# Shaping a minibinder against a DUF1876 protein

The target is a DUF1876 domain-containing protein from Actinomycetes, possibly a single domain of it. The binding site spans several strands and an adjoining helical surface.

Target sequence: MTDSPRKPKEWTVGVAVDEHEDQTRATAWLVWDERDVTGVGLARRNPKDEDVPVIGDELAVARALSDLARQLLAVTARDIEGVTHEHVASLE

Starting minibinder, 64 residues: SYMTARDVYLLIDYLMDNNEELYKEIMKLLDEFEEEYGTYEQEDPEKFYKKYPDEINSIAERAQ

The predicted pose of the binder on its target:
């Protein structure tokens, strides 16, 4: 009698951050099973504040990750429709 | 036509890399939007689009 040597799948999300003079752009991506999703987040630099780039980075990355998650859910909705043949509205 | 909040984000993102003149146009609209709202820490692209739909649609068409 042997234990099952099941290993968890590992998925990796990449995030790139690009700081511009007036805003920060973050791009997030996930690739699996020959498919991919991307998310984009923008954070405007407040021109009245001193340069505090870490705040813009955090906000842009958070928005990109949130957008990525929504794009993945859209893929899942389409996969479910392919199985059930019933329309799937927004998954949350 | 109508643009979602994501469509507005994608348009701004595209223009930043690909069309400096249209990028400046849409950022000028955003400045005007934020002046009307006061502090602009929490810009909302859906509200922004609803304020300037013809202008943003025109920018999107010209970006094609």
């Amino acid at each position: 009698m042997t234990d099952s040597p099941r290993k968890p799948k590992e998925w990796t999300v990449g995030v790139a951050v690009d700081e511009h003079e007036d805003q920060t752009r973050a791009t997030a991506w996930l690739v699996w099973d020959e498919r991919d999703v991307t998310g984009v987040g923008l954070a405007r630099r407040n021109p009245k504040d001193e340069d505090v780039p870490v705040i813009g980075d955090e906000l842009a990355v958070a928005r990109a990750l949130s957008d990525l998650a929504r794009q993945l859910l859209a893929v899942t909705a389409r996969d479910i429709e392919g199985v059930t043949h019933e329309h799937v509205a927004s998954l949350e | 036509s109508y643009m979602t909040a994501r469509d507005v984000y994608l348009l701004i993102d595209y223009l930043m890399d690909n069309n400096e003149e249209l990028y400046k146009e849409i950022m000028k609209l955003l400045d005007e939007f934020e002046e009307e709202y006061g502090t602009y820490e929490q810009e909302d692209p859906e509200k922004f689009y609803k304020k300037y739909p013809d202008e943003i649609n025109s920018i999107a068409e010209r970006a094609q």

All structures and binding outcomes here are computed predictions, not experimental measurements. Each variant is compared with the parent sequence, the best design up to that point, and edits always refer to binder residues.

## 1. Y23S, E34W and E43Q

The starting binder has no reliable placement on the target. What do Y23S and E34W in helix 2 do alongside E43Q in helix 3?

Prediction: The variant is predicted to bind worse, and the edits are dropped. Its placement is also uncertain, so contacts cannot explain the decline.

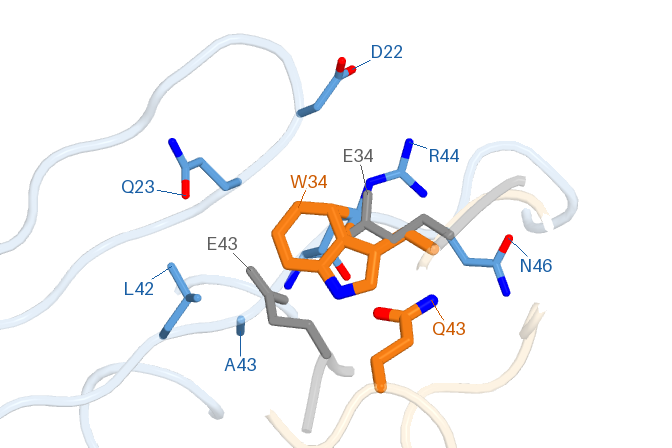
E34W and E43Q near target Q23, L42 and R44, with the old binder overlaid on the new pose, old side chains gray, new ones orange and target residues blue. These views use one predicted model apiece and draw its polar contacts as dashes; the description keeps to bonds found in a majority of the models.

## 2. M27Q and E43D

Neither old residue has dependable contacts. How does the binder respond to M27Q in helix 2 and E43D in helix 3?

Prediction: Predicted affinity is essentially unchanged, and the binding geometry remains unresolved. The parent sequence stays.

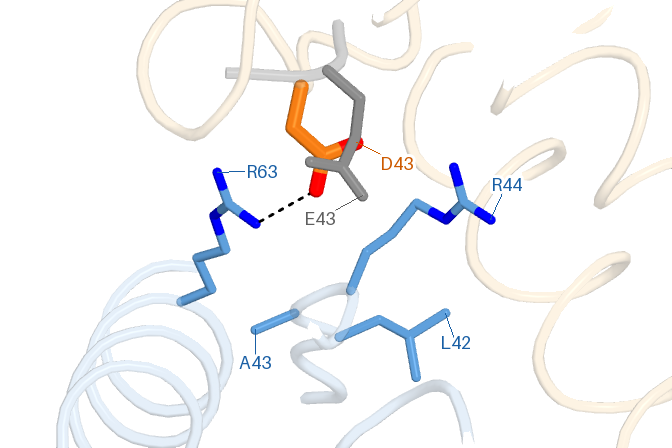
E43D near target L42, R44 and R63.

## 3. R6S, Y23F and L30R

With the original contacts still undefined, what follows from R6S in helix 1 plus Y23F and L30R in helix 2?

Prediction: The modelled interaction gets weaker, so none is kept. No trustworthy arrangement emerges to show why.

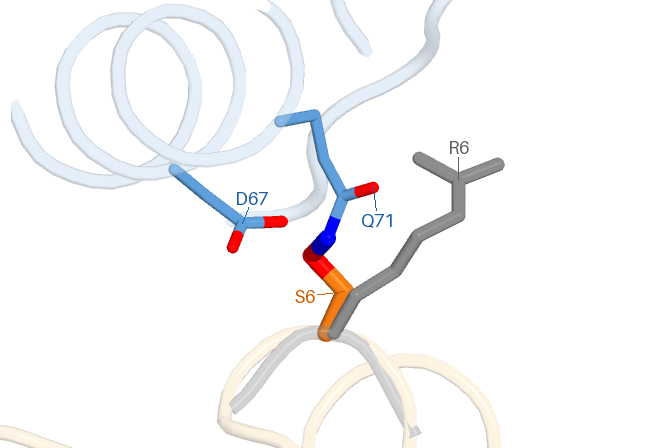
R6S near target D67 and Q71, with the old binder overlaid on the new pose.

## 4. P45Y

Binder P45, in helix 3, has no established target partner. What happens with P45Y?

Prediction: Predicted affinity increases greatly, and this becomes the parent sequence. The binder now adopts a defined pose, although Y45 only grazes target L42. Proline restricts the backbone and lacks an amide hydrogen, so the benefit may come from a better-formed helix 3.

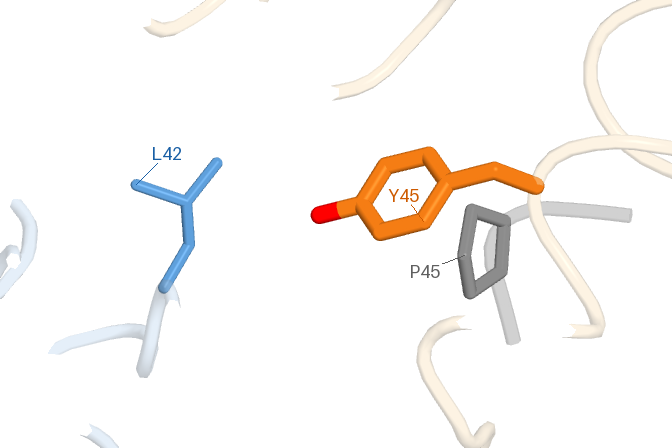
P45Y beside target L42.

## 5. Q42D

In helix 3, binder Q42 hydrogen-bonds to the backbone of target V40 and L42 and rests against R63. What does the shorter, acidic side chain of Q42D do?

Prediction: The modelled interface deteriorates, and Q42 stays. D42 finds no lasting partner. Binder Y40 gains contact with target N46, but binder E41 and E43 lose their salt bridges to target R63 and R70. Removing the glutamine's hydrogen bonds may shift this whole segment.

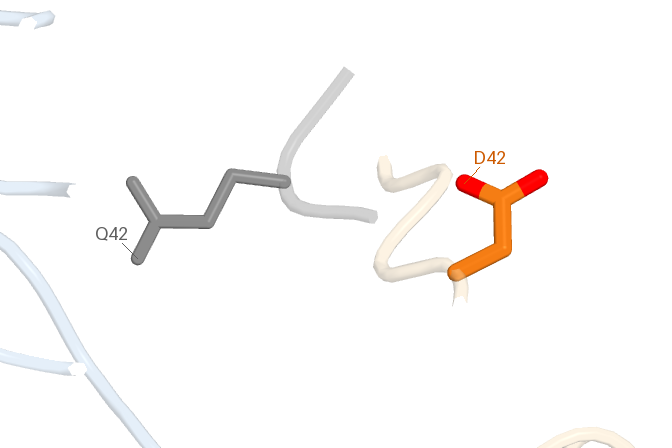
Q42D, with the old binder overlaid on the new pose and no target residue close enough to draw.

## 6. D31H

Binder D31, in helix 2, forms a salt bridge with target R44. How does D31H fare?

Prediction: The variant is predicted to bind far more weakly and is set aside. It no longer has a reliable placement. Histidine cannot supply the negative charge, which suggests that the salt bridge is an important anchor.

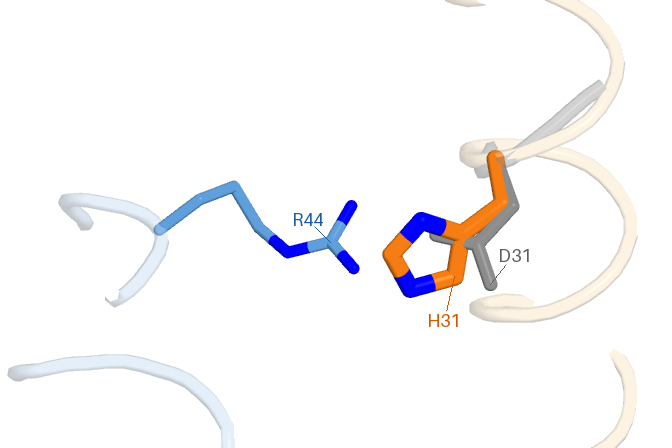
D31H beside target R44, with the variant overlaid on the earlier pose.

## 7. L10A, E41R and E43V

Binder L10 in helix 1 touches target V40, while binder E41 in a loop and E43 in helix 3 form salt bridges with target R63 and R70. What comes of L10A, E41R and E43V?

Prediction: Predicted affinity decreases, leaving the parent sequence in place. A10 loses steady contact, R41 pairs with target D49 and makes a backbone hydrogen bond to R63, and V43 meets target R44. Binder R6 and E34 also lose contacts. Reduced packing and rearranged charge pairs may both contribute.

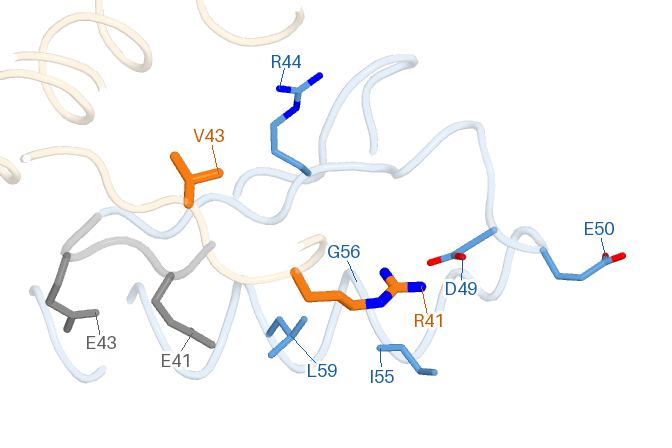
E41R and E43V near target R44 and D49, with the old binder overlaid on the new pose.

## 8. R6Y

From helix 1, binder R6 hydrogen-bonds to the backbone of target T38, lies against D67 and Q71, and forms a salt bridge with D67. What is the effect of R6Y?

Prediction: The modelled interaction gets much weaker, and R6 is retained. The variant's docking is uncertain, plausibly because tyrosine lacks the positive charge and flexible reach that let arginine link a target strand and helix.

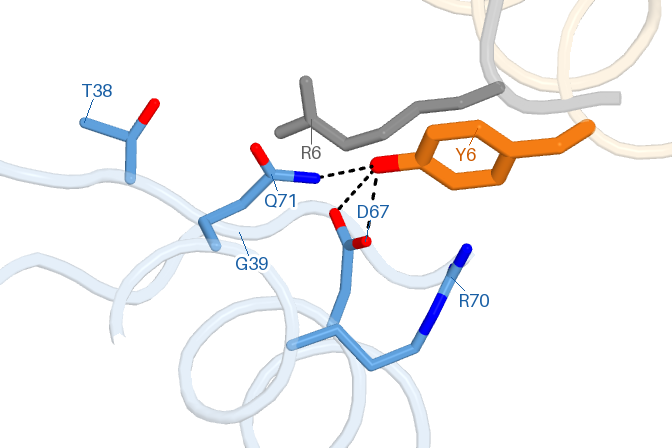
R6Y near target T38, D67 and Q71.

## 9. M27Y

Binder M27, in helix 2, sits against target Q23 and R44. What happens when M27Y puts a ring there?

Prediction: Predicted affinity decreases sharply, so methionine stays. Y27 touches target D22 and R44, hydrogen-bonding to the former's backbone and to the latter, but leaves Q23. These contacts do not readily explain so large a loss, though the rigid ring may fit poorly.

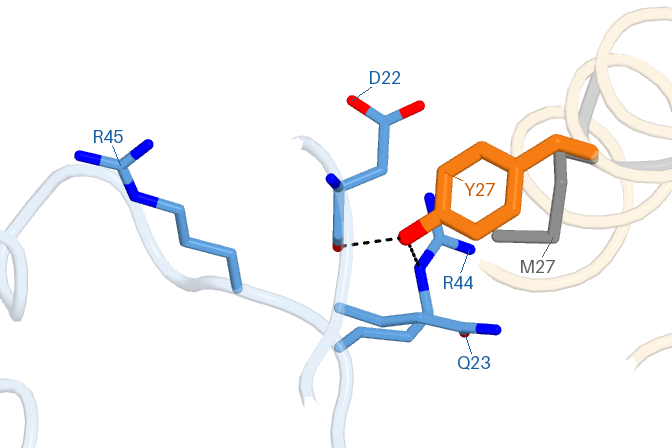
M27Y among target D22, Q23 and R44.

## 10. Y9I, M16W and Y40P

In helix 1, binder Y9 hydrogen-bonds to target D67 and R70, and binder M16 touches target H20, Q23 and R25. The binder's loop residue Y40 makes a backbone hydrogen bond to target R63. How do Y9I, M16W and Y40P perform together?

Prediction: The modelled interface improves, and all three enter the parent sequence. I9 settles against target V40 and L42, W16 extends methionine's coverage to target D18 and T24, and binder P40 and T39 meet target R44. Broader packing probably outweighs the lost polar contacts, including binder E43's bridge to target R70, but no single edit can be credited.

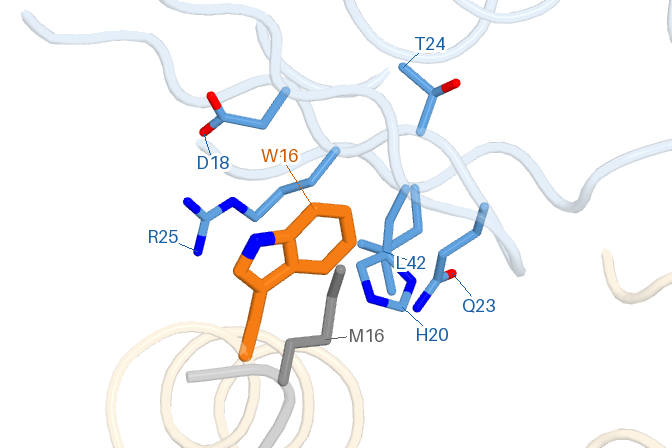
M16W against target D18, H20, Q23, T24 and R25.

## 11. D13S and Q42D

Binder D13, in helix 1, has a salt bridge and backbone hydrogen bond with target R25 and touches V40. Binder Q42 still bonds to target V40's backbone and contacts R63. What does pairing D13S with Q42D do?

Prediction: The pair is predicted to bind more tightly and is carried forward. S13 keeps the backbone bond and makes another hydrogen bond to target R25, while D42 forms salt bridges with target R63 and R70. Q42D alone is unfavorable in variant 5, so its effect may depend on the surrounding sequence, although D13S could also account for the gain.

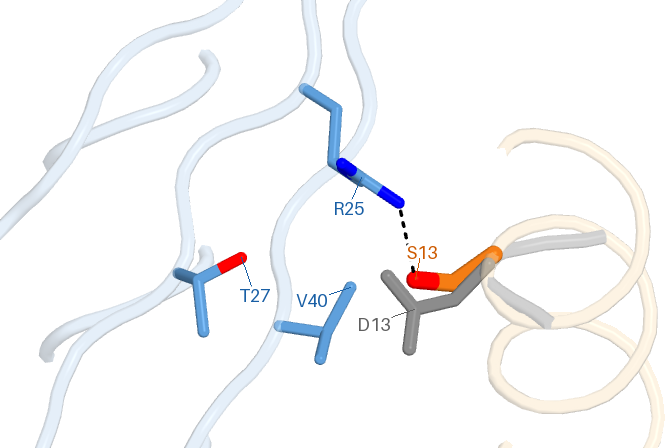
D13S near target R25, T27 and V40.

## 12. I9M and D42F

Binder I9 contacts target V40 and L42, and binder D42 pairs with target R63 and R70. Where do I9M and D42F lead?

Prediction: This variant is predicted to bind worse and is not kept. M9 retains both partners, whereas F42 merely leans on target R70. Losing the salt bridges is the likelier cause, though the edits are not separated.

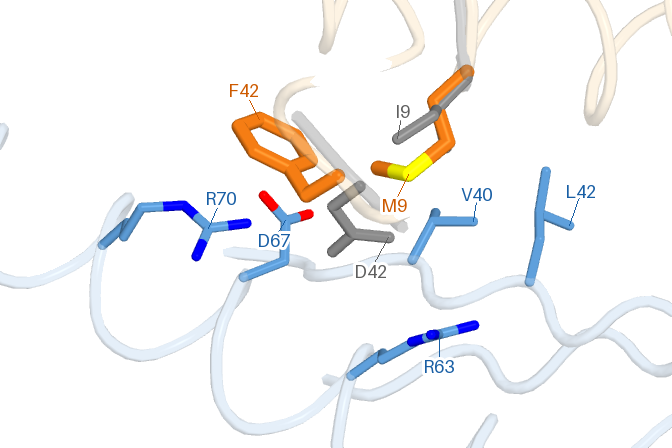
I9M and D42F near target V40, L42, R63 and R70.

## 13. S13E and W16L

Binder S13 hydrogen-bonds to target R25, and binder W16 covers target D18, H20, Q23, T24 and R25. What results from S13E with W16L?

Prediction: The modelled interface deteriorates severely, and both edits are discarded. E13 lies against target R25, V40 and L42 without serine's hydrogen bonds, and L16 reaches only target H20. Both the smaller footprint and a charge beside nonpolar residues may be costly.

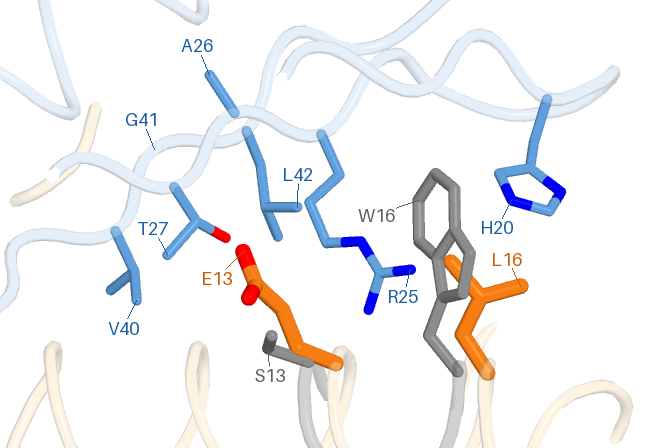
W16L and S13E near target H20, R25, V40 and L42.

## 14. I9L

Binder I9 rests on target V40 and L42. How does I9L, which only moves a side-chain branch, affect binding?

Prediction: The modelled interaction gets weaker, so isoleucine remains. L9 touches only target L42. Binder L10 loses target V40, binder M27 loses target R44, and binder D42 loses its bridge to target R63. Isoleucine's shape seems to help seat the whole binder.

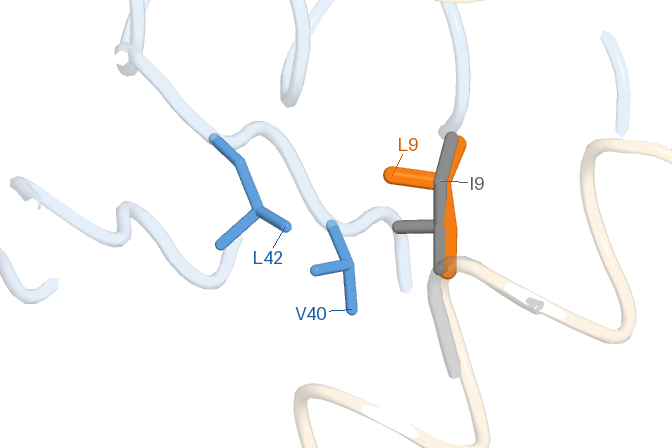
I9L beside target V40 and L42.

## 15. M27N

Binder M27 contacts target Q23 and R44. What does the smaller, polar side chain of M27N bring?

Prediction: Predicted affinity holds about level, and the parent sequence stays. N27 hydrogen-bonds to target Q23, and binder E20 and Y23 gain hydrogen bonds to target H20. These may offset reduced packing against target R44 and the approach of binder E20 to the like-charged target E21.

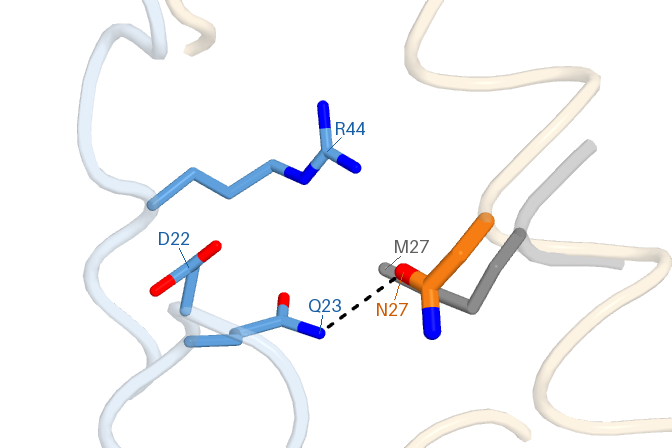
M27N near target D22, Q23 and R44.

## 16. I9N, S13Y and E34D

Binder I9 touches target V40 and L42, binder S13 bonds to target R25, and binder E34 in helix 2 both lies against target R44 and pairs with its charge. What happens with I9N, S13Y and E34D?

Prediction: The combination is predicted to bind much more weakly and is dropped. N9 only brushes the nonpolar pair, Y13 contacts target R25 and V40 and hydrogen-bonds to T27, and D34 keeps just the salt bridge. Binder T39 and P40 also leave target R44. The loss of packing probably outweighs the new contacts.

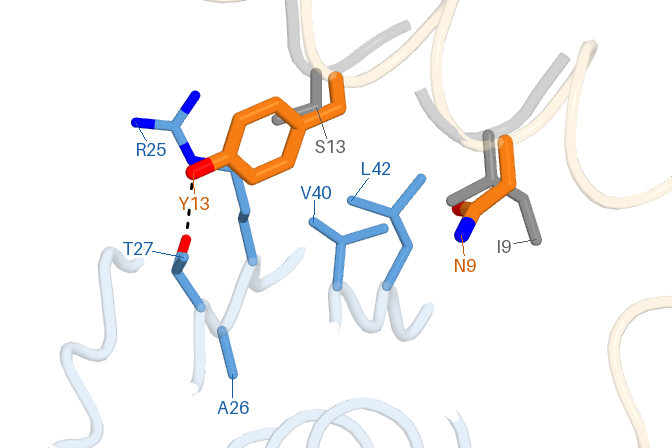
S13Y and I9N near target R25, T27, V40 and L42.

## 17. R6H, M27Q and E34F

Binder R6 engages target T38, D67 and Q71, binder M27 touches target Q23 and R44, and binder E34 pairs with target R44. How do R6H, M27Q and E34F fare?

Prediction: Predicted affinity decreases steeply, and the edits are not adopted. H6 hydrogen-bonds to target D67 and Q71 but lacks the salt bridge and the T38 bond. Q27 touches target Q23 and bonds to R44, while F34 contacts that arginine without a charge pair. The two missing salt bridges are plausible causes, though neither is isolated.

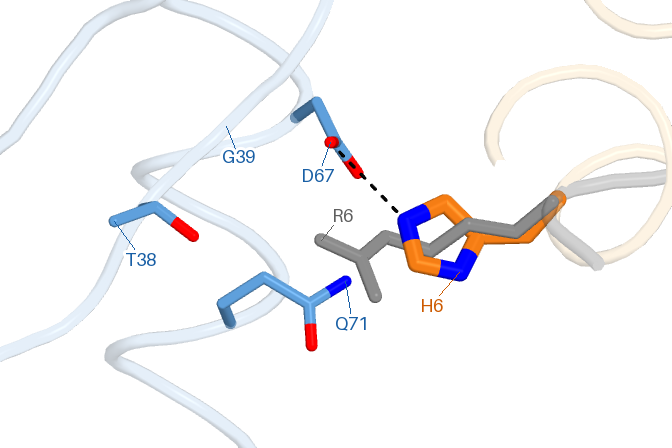
R6H near target T38, D67 and Q71.

## What does this target want from a binder?

The best design is variant 11, which carries Y9I, D13S, M16W, Y40P, Q42D and P45Y. It is predicted to bind far better than the start, with a confidently modelled interface.

Final sequence: SYMTARDVILLISYLWDNNEELYKEIMKLLDEFEEEYGTPEDEDYEKFYKKYPDEINSIAERAQ

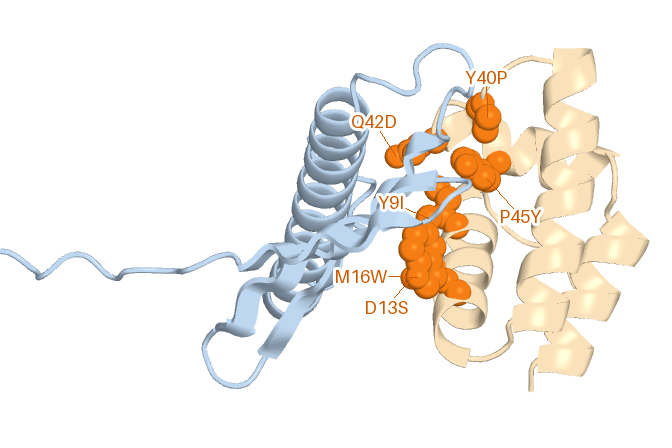
The final complex, with the target pale blue, the binder pale orange and side chains that differ from the start as orange spheres.

Along binder helix 1, the predictions favor arginine at 6 for target D67 and the T38 backbone, and isoleucine at 9, supported by binder L10 and I12, for the nonpolar target pair V40 and L42. They also favor a broad tryptophan at 16 and a small serine at 13 near target R25, though both are tested only alongside other edits. Binder D17 supplies that arginine's salt bridge.

Elsewhere, the predictions favor acids facing arginines: binder D31 and E34 for target R44, binder E41 for target R63 and, in the final sequence, binder D42 for target R63 and R70. Tyrosine is preferred to proline at binder position 45 despite little direct contact, and position 27 accepts methionine or asparagine.

The models argue against removing the charges of binder R6 or D31, placing tyrosine at 27, or reshaping I9 even to leucine. Less directly, they disfavor shrinking W16 or making position 42 nonpolar.